The target is a nonstructural protein from Microvirus sp., possibly a single domain of it.

Target sequence: MKKLYAIIDTASTLIIGGVHVFAHDAAAIRFFGDLVGDPQTMMGRHPNDHNLLALASLDEETGELLTDGCPSVVVTGAALKASQQQAQEQAERSNG

Starting nanobody, numbered sequentially along the chain: EVQLVESGGGLVQAGGSLRLSCVASGINIGNHDMAWYRQPPGNERDWVATIMPFIAAYADSVKGRFTVSRDNAKNTLYLQMNSLEPEDTATYYCWDEDSKIWGQGTLVTVSS

Every structure and every effect on binding here is predicted by computer, not measured.

## Candidate 1

We begin with D33P + P53K, which the calculation strongly disfavors. In the starting design, the binder's Asp33 in CDR1 forms a salt bridge with target Arg30, while its Pro53 in CDR2 just grazes target Ala87. The variant has no reliable binding pose. Proline cannot replace the negative charge, a plausible cause, though the lysine may also contribute.

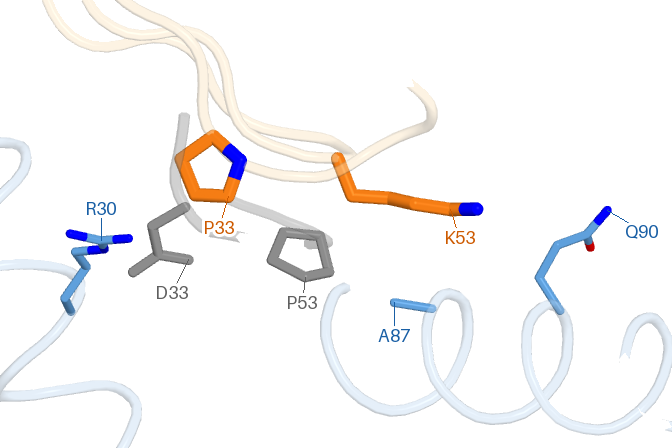
D33P + P53K beside target Arg30, Ala87 and Gln90, with old side chains in gray, new ones in orange and target residues in blue. Dashes in these pictures mark polar contacts in a single prediction; the discussion ignores those that don't recur across predictions.

## Candidate 2

M52W + A57K is also heavily disfavored. In the binder's CDR2, Met52 rests against target Ala26 and Ile29, and Ala57 against the same Ala26. A rigid tryptophan and a long, charged lysine may not fit on this nonpolar stretch of helix, but with no trustworthy pose we can only infer that.

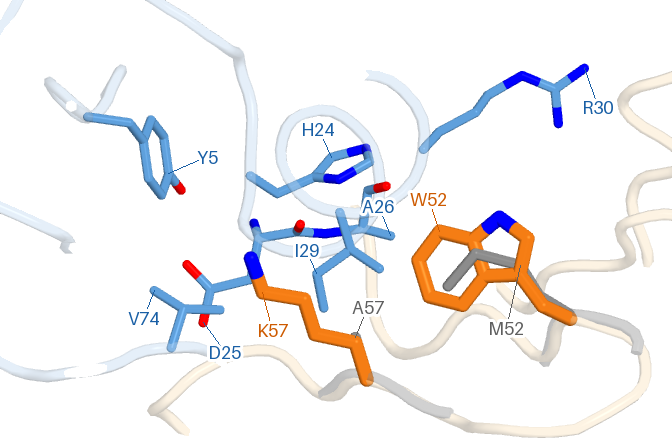
M52W + A57K laid onto the earlier pose, near target Asp25, Ala26, Ile29 and Arg30.

## Candidate 3

The calculation plainly disfavors F54L + I55V. Originally, the binder's Phe54 lies against target Leu80, Ser83 and Gln84, and its Ile55 against Leu80. Now the nanobody shifts. Leu54 meets target Ala82, Ser83 and Gln86 and makes a backbone hydrogen bond to Ser83, while Val55 reaches target Val75.

The cost seems to lie elsewhere. The binder's Asp33 loses its salt bridge, Met52 and Ala57 leave target Ala26, and the binder's Lys100 comes close to the like charge of target Arg30.

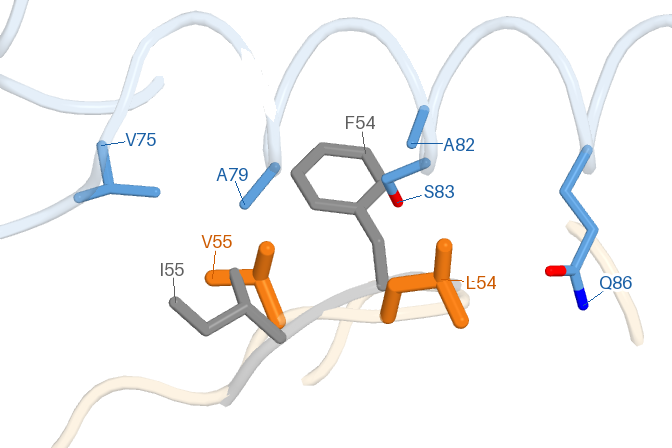
F54L + I55V near target Val75, Ala82, Ser83 and Gln86, with the old binder laid onto the new pose.

## Candidate 4

With P53S + Y58T + D98E, the calculation is essentially indifferent. Binder positions 53 and 58 only brush target Ala87 and Asp25, respectively, both before and after. In CDR3, the longer Glu98 turns a marginal contact with target Arg30 into a salt bridge. The contacts do not explain why this brings no net gain, and the starting design remains the current lead.

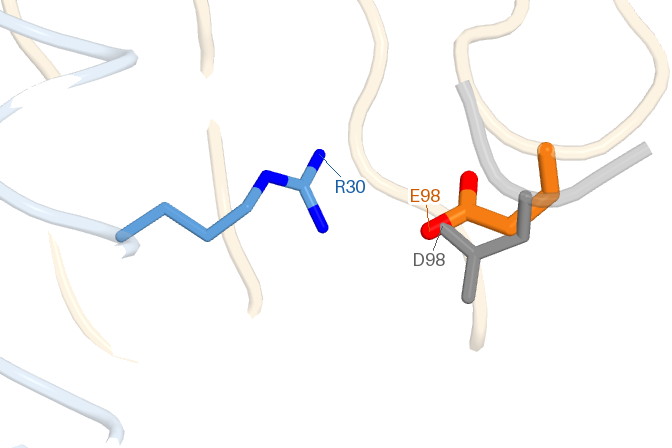
D98E beside target Arg30.

## Candidate 5

F54M + I55F is strongly disfavored. Both binder positions stay hydrophobic, yet the contacts of Phe54 and Ile55 around target Leu80 give way to no dependable pose. Shape may matter as much as hydrophobicity here, since this pair moves the aromatic bulk one position along the loop.

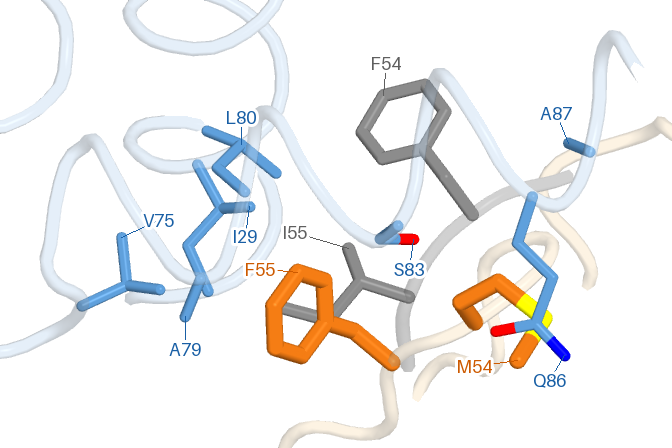
F54M + I55F among target Ile29, Val75, Leu80 and Ser83.

## Candidate 6

Next comes D33Y + M52S + D98W, disfavored by a wide margin. Tyrosine removes the binder's salt bridge to target Arg30, and serine removes the methionine that covered target Ala26 and Ile29. Tryptophan replaces another acid at the fringe of that arginine. Any of these could explain why the complex is no longer predicted with confidence.

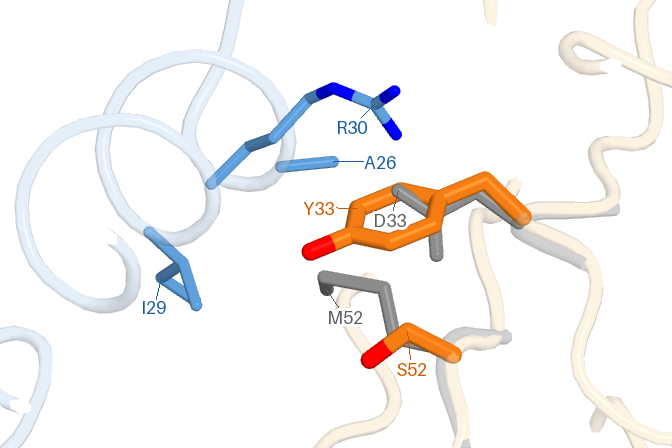
D33Y + M52S laid onto the earlier pose, with target Ala26, Ile29 and Arg30.

## Candidate 7

G30R + D33E + F54A is clearly favored by the calculation. The binder's Gly30 had no consistent partner, whereas its new arginine just reaches target Ser94. Glu33 preserves the salt bridge to target Arg30 with a longer side chain. Ala54 gives up target Leu80 but stays against Ser83 and Gln84, so the phenylalanine ring is dispensable in this setting.

These modest contact changes do not reveal which substitution is responsible. All three go forward in the current lead.

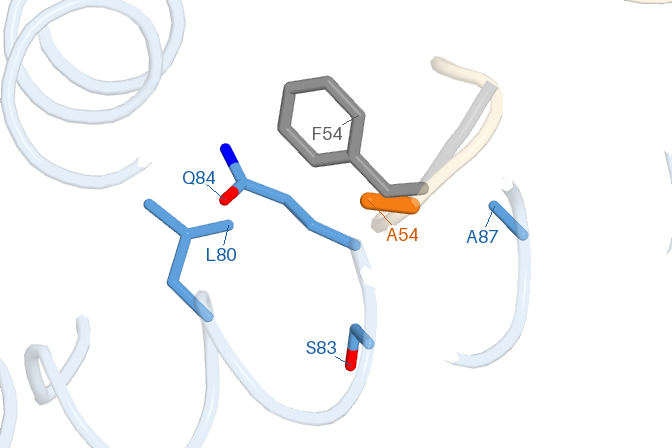
F54A beside target Leu80, Ser83, Gln84 and Ala87.

## Candidate 8

For E33L + Y58N, the result is strongly disfavored, with no credible pose. The binder's Tyr58 had only skimmed target Asp25, while Glu33 paired with target Arg30. Leucine offers that arginine neither a charge nor a side-chain hydrogen bond, making position 33 the likelier cause.

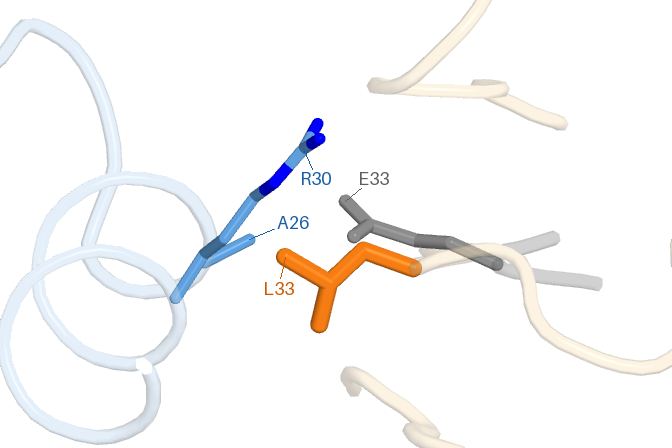
E33L beside target Ala26 and Arg30.

## Candidate 9

The calculation clearly favors P53N + A54L. The binder's Asn53 settles against target Ala87, which proline hardly reached. Leu54 keeps contact with target Ser83, trades Gln84 for Gln86, and adds a backbone hydrogen bond to Ser83.

The neighbors respond too. The binder's Met52 gains a backbone hydrogen bond to target Ser83, its Asn31 meets Ala87, and its Ile55 picks up Ala79. Binder Ala57 loosens from target Ala26, and binder Asp60 moves away from the like-charged target Asp25. Replacing proline may let the loop sit better along the helix, although neither substitution is tested alone. Both join the current lead.

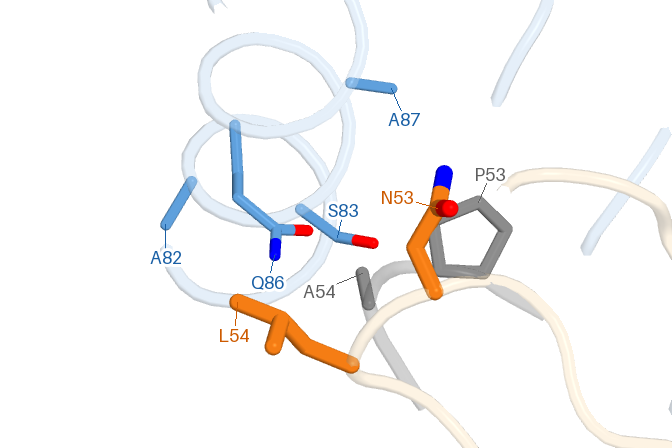
P53N + A54L near target Ala82, Ser83, Gln86 and Ala87, with the old binder laid onto the new pose.

## Candidate 10

T50S + I55S is heavily disfavored and yields no reliable pose. In the current lead, the binder's Thr50 sits against target Ala26, and its Ile55 nestles among target Ile29, Val75, Ala79, Leu80 and Ser83. Serine takes away a methyl group at the first site and most of the nonpolar side chain at the second, probably leaving that largely hydrophobic patch poorly filled.

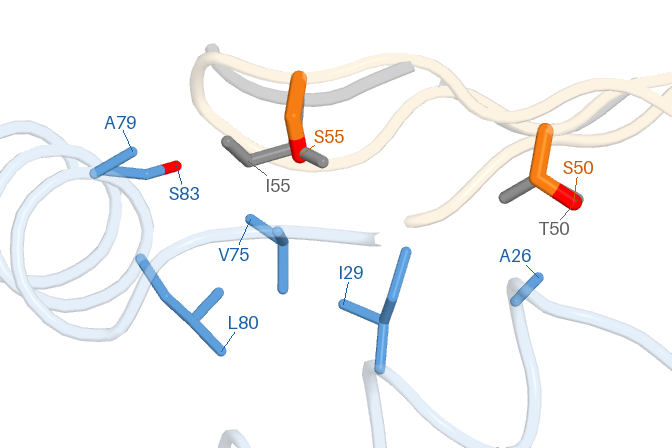
T50S + I55S laid onto the earlier pose, with target Ala26, Ile29, Val75 and Leu80.

## Candidate 11

E33T + T50Y + I55M comes out strongly disfavored, again without a convincing complex. The binder loses its acid opposite target Arg30 and puts a large ring where threonine met target Ala26. It also swaps branched isoleucine for flexible methionine at the patch around target Val75. We cannot separate these effects.

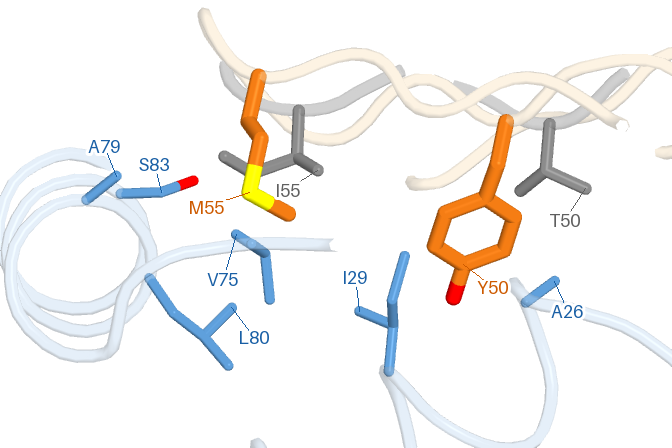
T50Y + I55M near target Ala26, Ile29, Val75 and Leu80.

## Candidate 12

The calculation sharply disfavors A57Y + E97Y. The binder's Ala57 lightly touches target Asp25, Ala26 and Ile29, and there may be little room for a ring. Glu97, in CDR3, both lies along target Arg30 and forms a salt bridge with it. Tyrosine could stack on an arginine but cannot balance its charge, and no well-defined pose emerges.

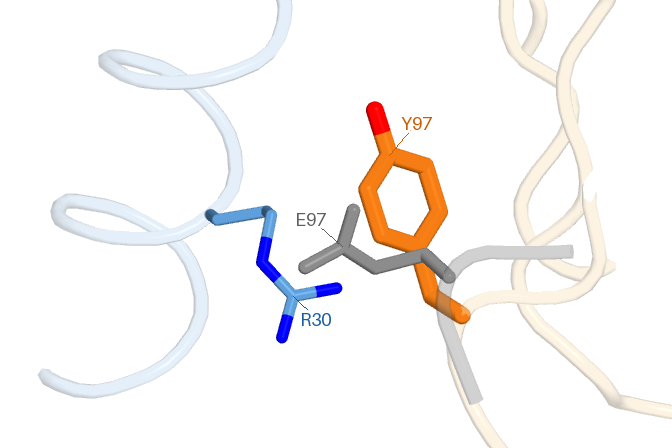
E97Y beside target Arg30.

## Candidate 13

L54T + A56T is clearly favored. The binder's Thr54 gives up leucine's packing against target Ser83 and Gln86, keeps the backbone hydrogen bond to Ser83, and adds a side-chain hydrogen bond to it. A small hydroxyl-bearing residue is a natural partner for serine.

Binder position 56 has no persistent target contact as alanine or threonine. That points toward Thr54, though an indirect effect of Thr56 remains possible. The current lead takes on both.

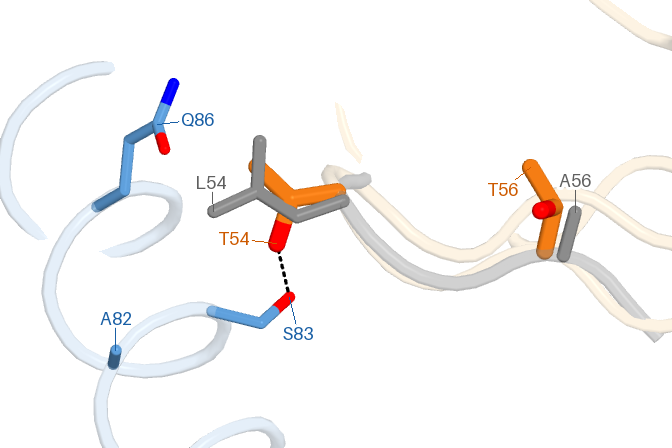
L54T + A56T near target Ala82, Ser83 and Gln86.

## Candidate 14

With T54W + A57F, the design is strongly disfavored and its pose becomes uncertain. Tryptophan removes the binder hydroxyl that bonded to target Ser83, and phenylalanine adds bulk where alanine grazed target Asp25 and Ile29. Since position 54 has already accommodated a ring, crowding at 57 is a reasonable suspect.

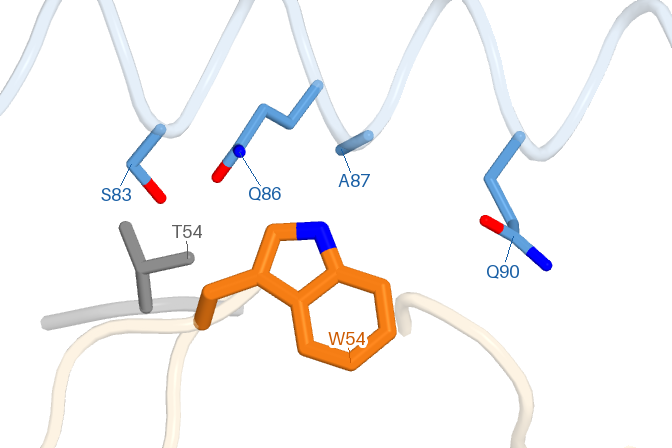
T54W beside target Ser83, Gln86, Ala87 and Gln90.

## Candidate 15

R30F + I55D is disfavored by a large margin, with no dependable pose. In the current lead, the binder's Arg30 hydrogen-bonds to target Ser94, which a phenylalanine side chain cannot do. Aspartate puts a charge where the binder's Ile55 met target Ile29, Val75, Ala79 and Ser83. Stripping water from a charge in such nonpolar surroundings is likely to be costly.

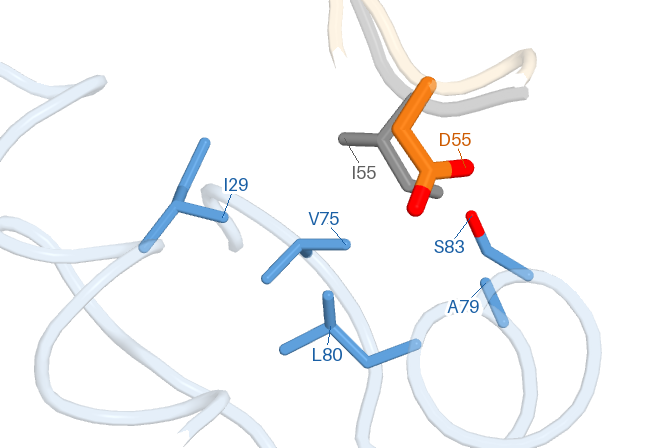
I55D laid onto the earlier pose, among target Ile29, Val75, Ala79 and Ser83.

## Candidate 16

The calculation strongly disfavors I55S + E97D. Serine again withdraws the binder's hydrophobic side chain from target Ile29, Val75 and Ala79. Aspartate keeps the charge that Glu97 presented to target Arg30, but with a shorter reach. No reliable pose results, and we suspect the more drastic change at 55.

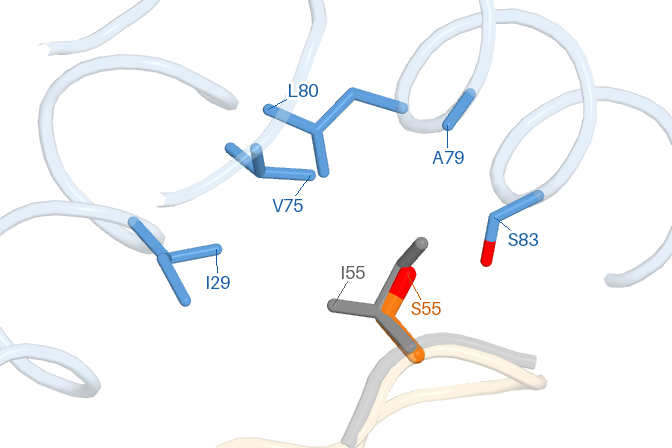
I55S laid onto the earlier pose, among target Ile29, Val75, Ala79 and Ser83.

## Candidate 17

E33L + N53Y + I55H is likewise heavily disfavored. The binder loses Glu33's salt bridge to target Arg30, enlarges the residue against target Ala87, and brings a polar ring to the patch around target Val75. With all these sites disturbed and no trustworthy pose, we cannot single out a cause.

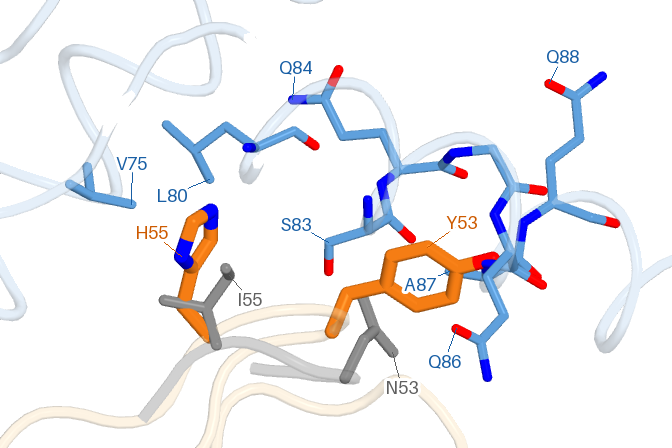
N53Y + I55H laid onto the earlier pose, near target Val75, Leu80, Ser83 and Ala87.

## Candidate 18

N53S + E97D is plainly disfavored by the calculation. The binder's Ser53 exchanges asparagine's contact with target Ala87 for hydrogen bonds to the backbone and side chain of target Ser83. Asp97 retains the salt bridge to target Arg30 but no longer lies along it. The new hydrogen bonds apparently fail to repay the lost packing.

Because a pose survives here with Asp97, the collapse in candidate 16 more likely comes from I55S.

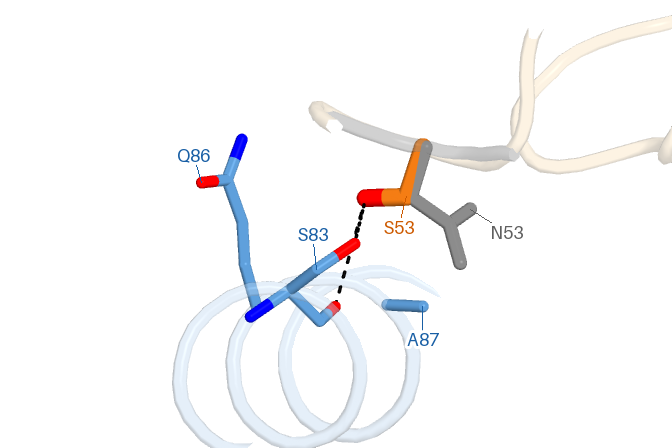
N53S beside target Ser83, Gln86 and Ala87.

## What this target wants

The best design overall is candidate 13, which differs from the start by G30R + D33E + P53N + F54T + A56T. The calculation favors it far above the starting nanobody and predicts its interface with confidence.

Final sequence: EVQLVESGGGLVQAGGSLRLSCVASGINIRNHEMAWYRQPPGNERDWVATIMNTITAYADSVKGRFTVSRDNAKNTLYLQMNSLEPEDTATYYCWDEDSKIWGQGTLVTVSS

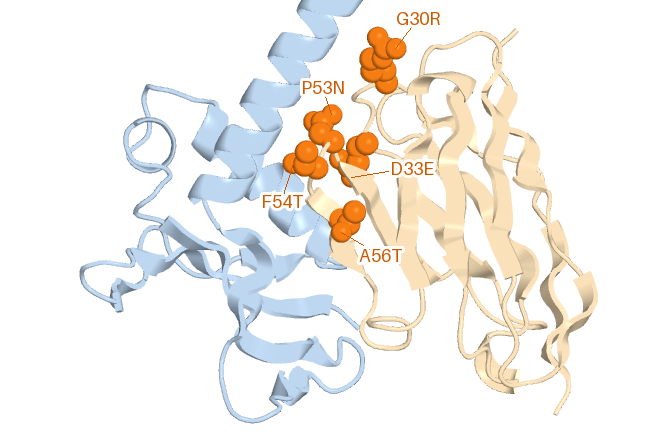
The whole final complex, with the target in pale blue, the binder in pale orange and side chains that differ from the start as orange spheres.

The predictions favor acids around target Arg30, with glutamate at binder positions 33 and 97. Glutamate at 97 supplies packing as well as charge, while an extra salt bridge from 98 comes with no net gain.

They also favor a closely fitted nonpolar surface. The binder's framework Trp47 covers target His24 and Ala26, its Thr50 meets Ala26, and its Met52 spans Ala26 and Ile29. Binder Ile55 sits among target Ile29, Val75, Ala79 and Ser83, and every candidate that replaces it is disfavored.

Along the target helix from Ser83 to Ser94, the preference is for a mix of hydrogen bonds and packing. The binder's Met52 and Thr54 make backbone hydrogen bonds to Ser83, supported by the threonine hydroxyl. Its Asn53 rests against Ala87, and its Arg30 bonds to Ser94. Position 54 accepts several sizes, with a small polar residue in the best design.

The predictions argue against neutralizing binder positions 33 or 97, putting polar or charged groups at 55, and adding bulk at 50, 52 or 57. Every substitution is tested in combination, so these position-by-position preferences remain inferences.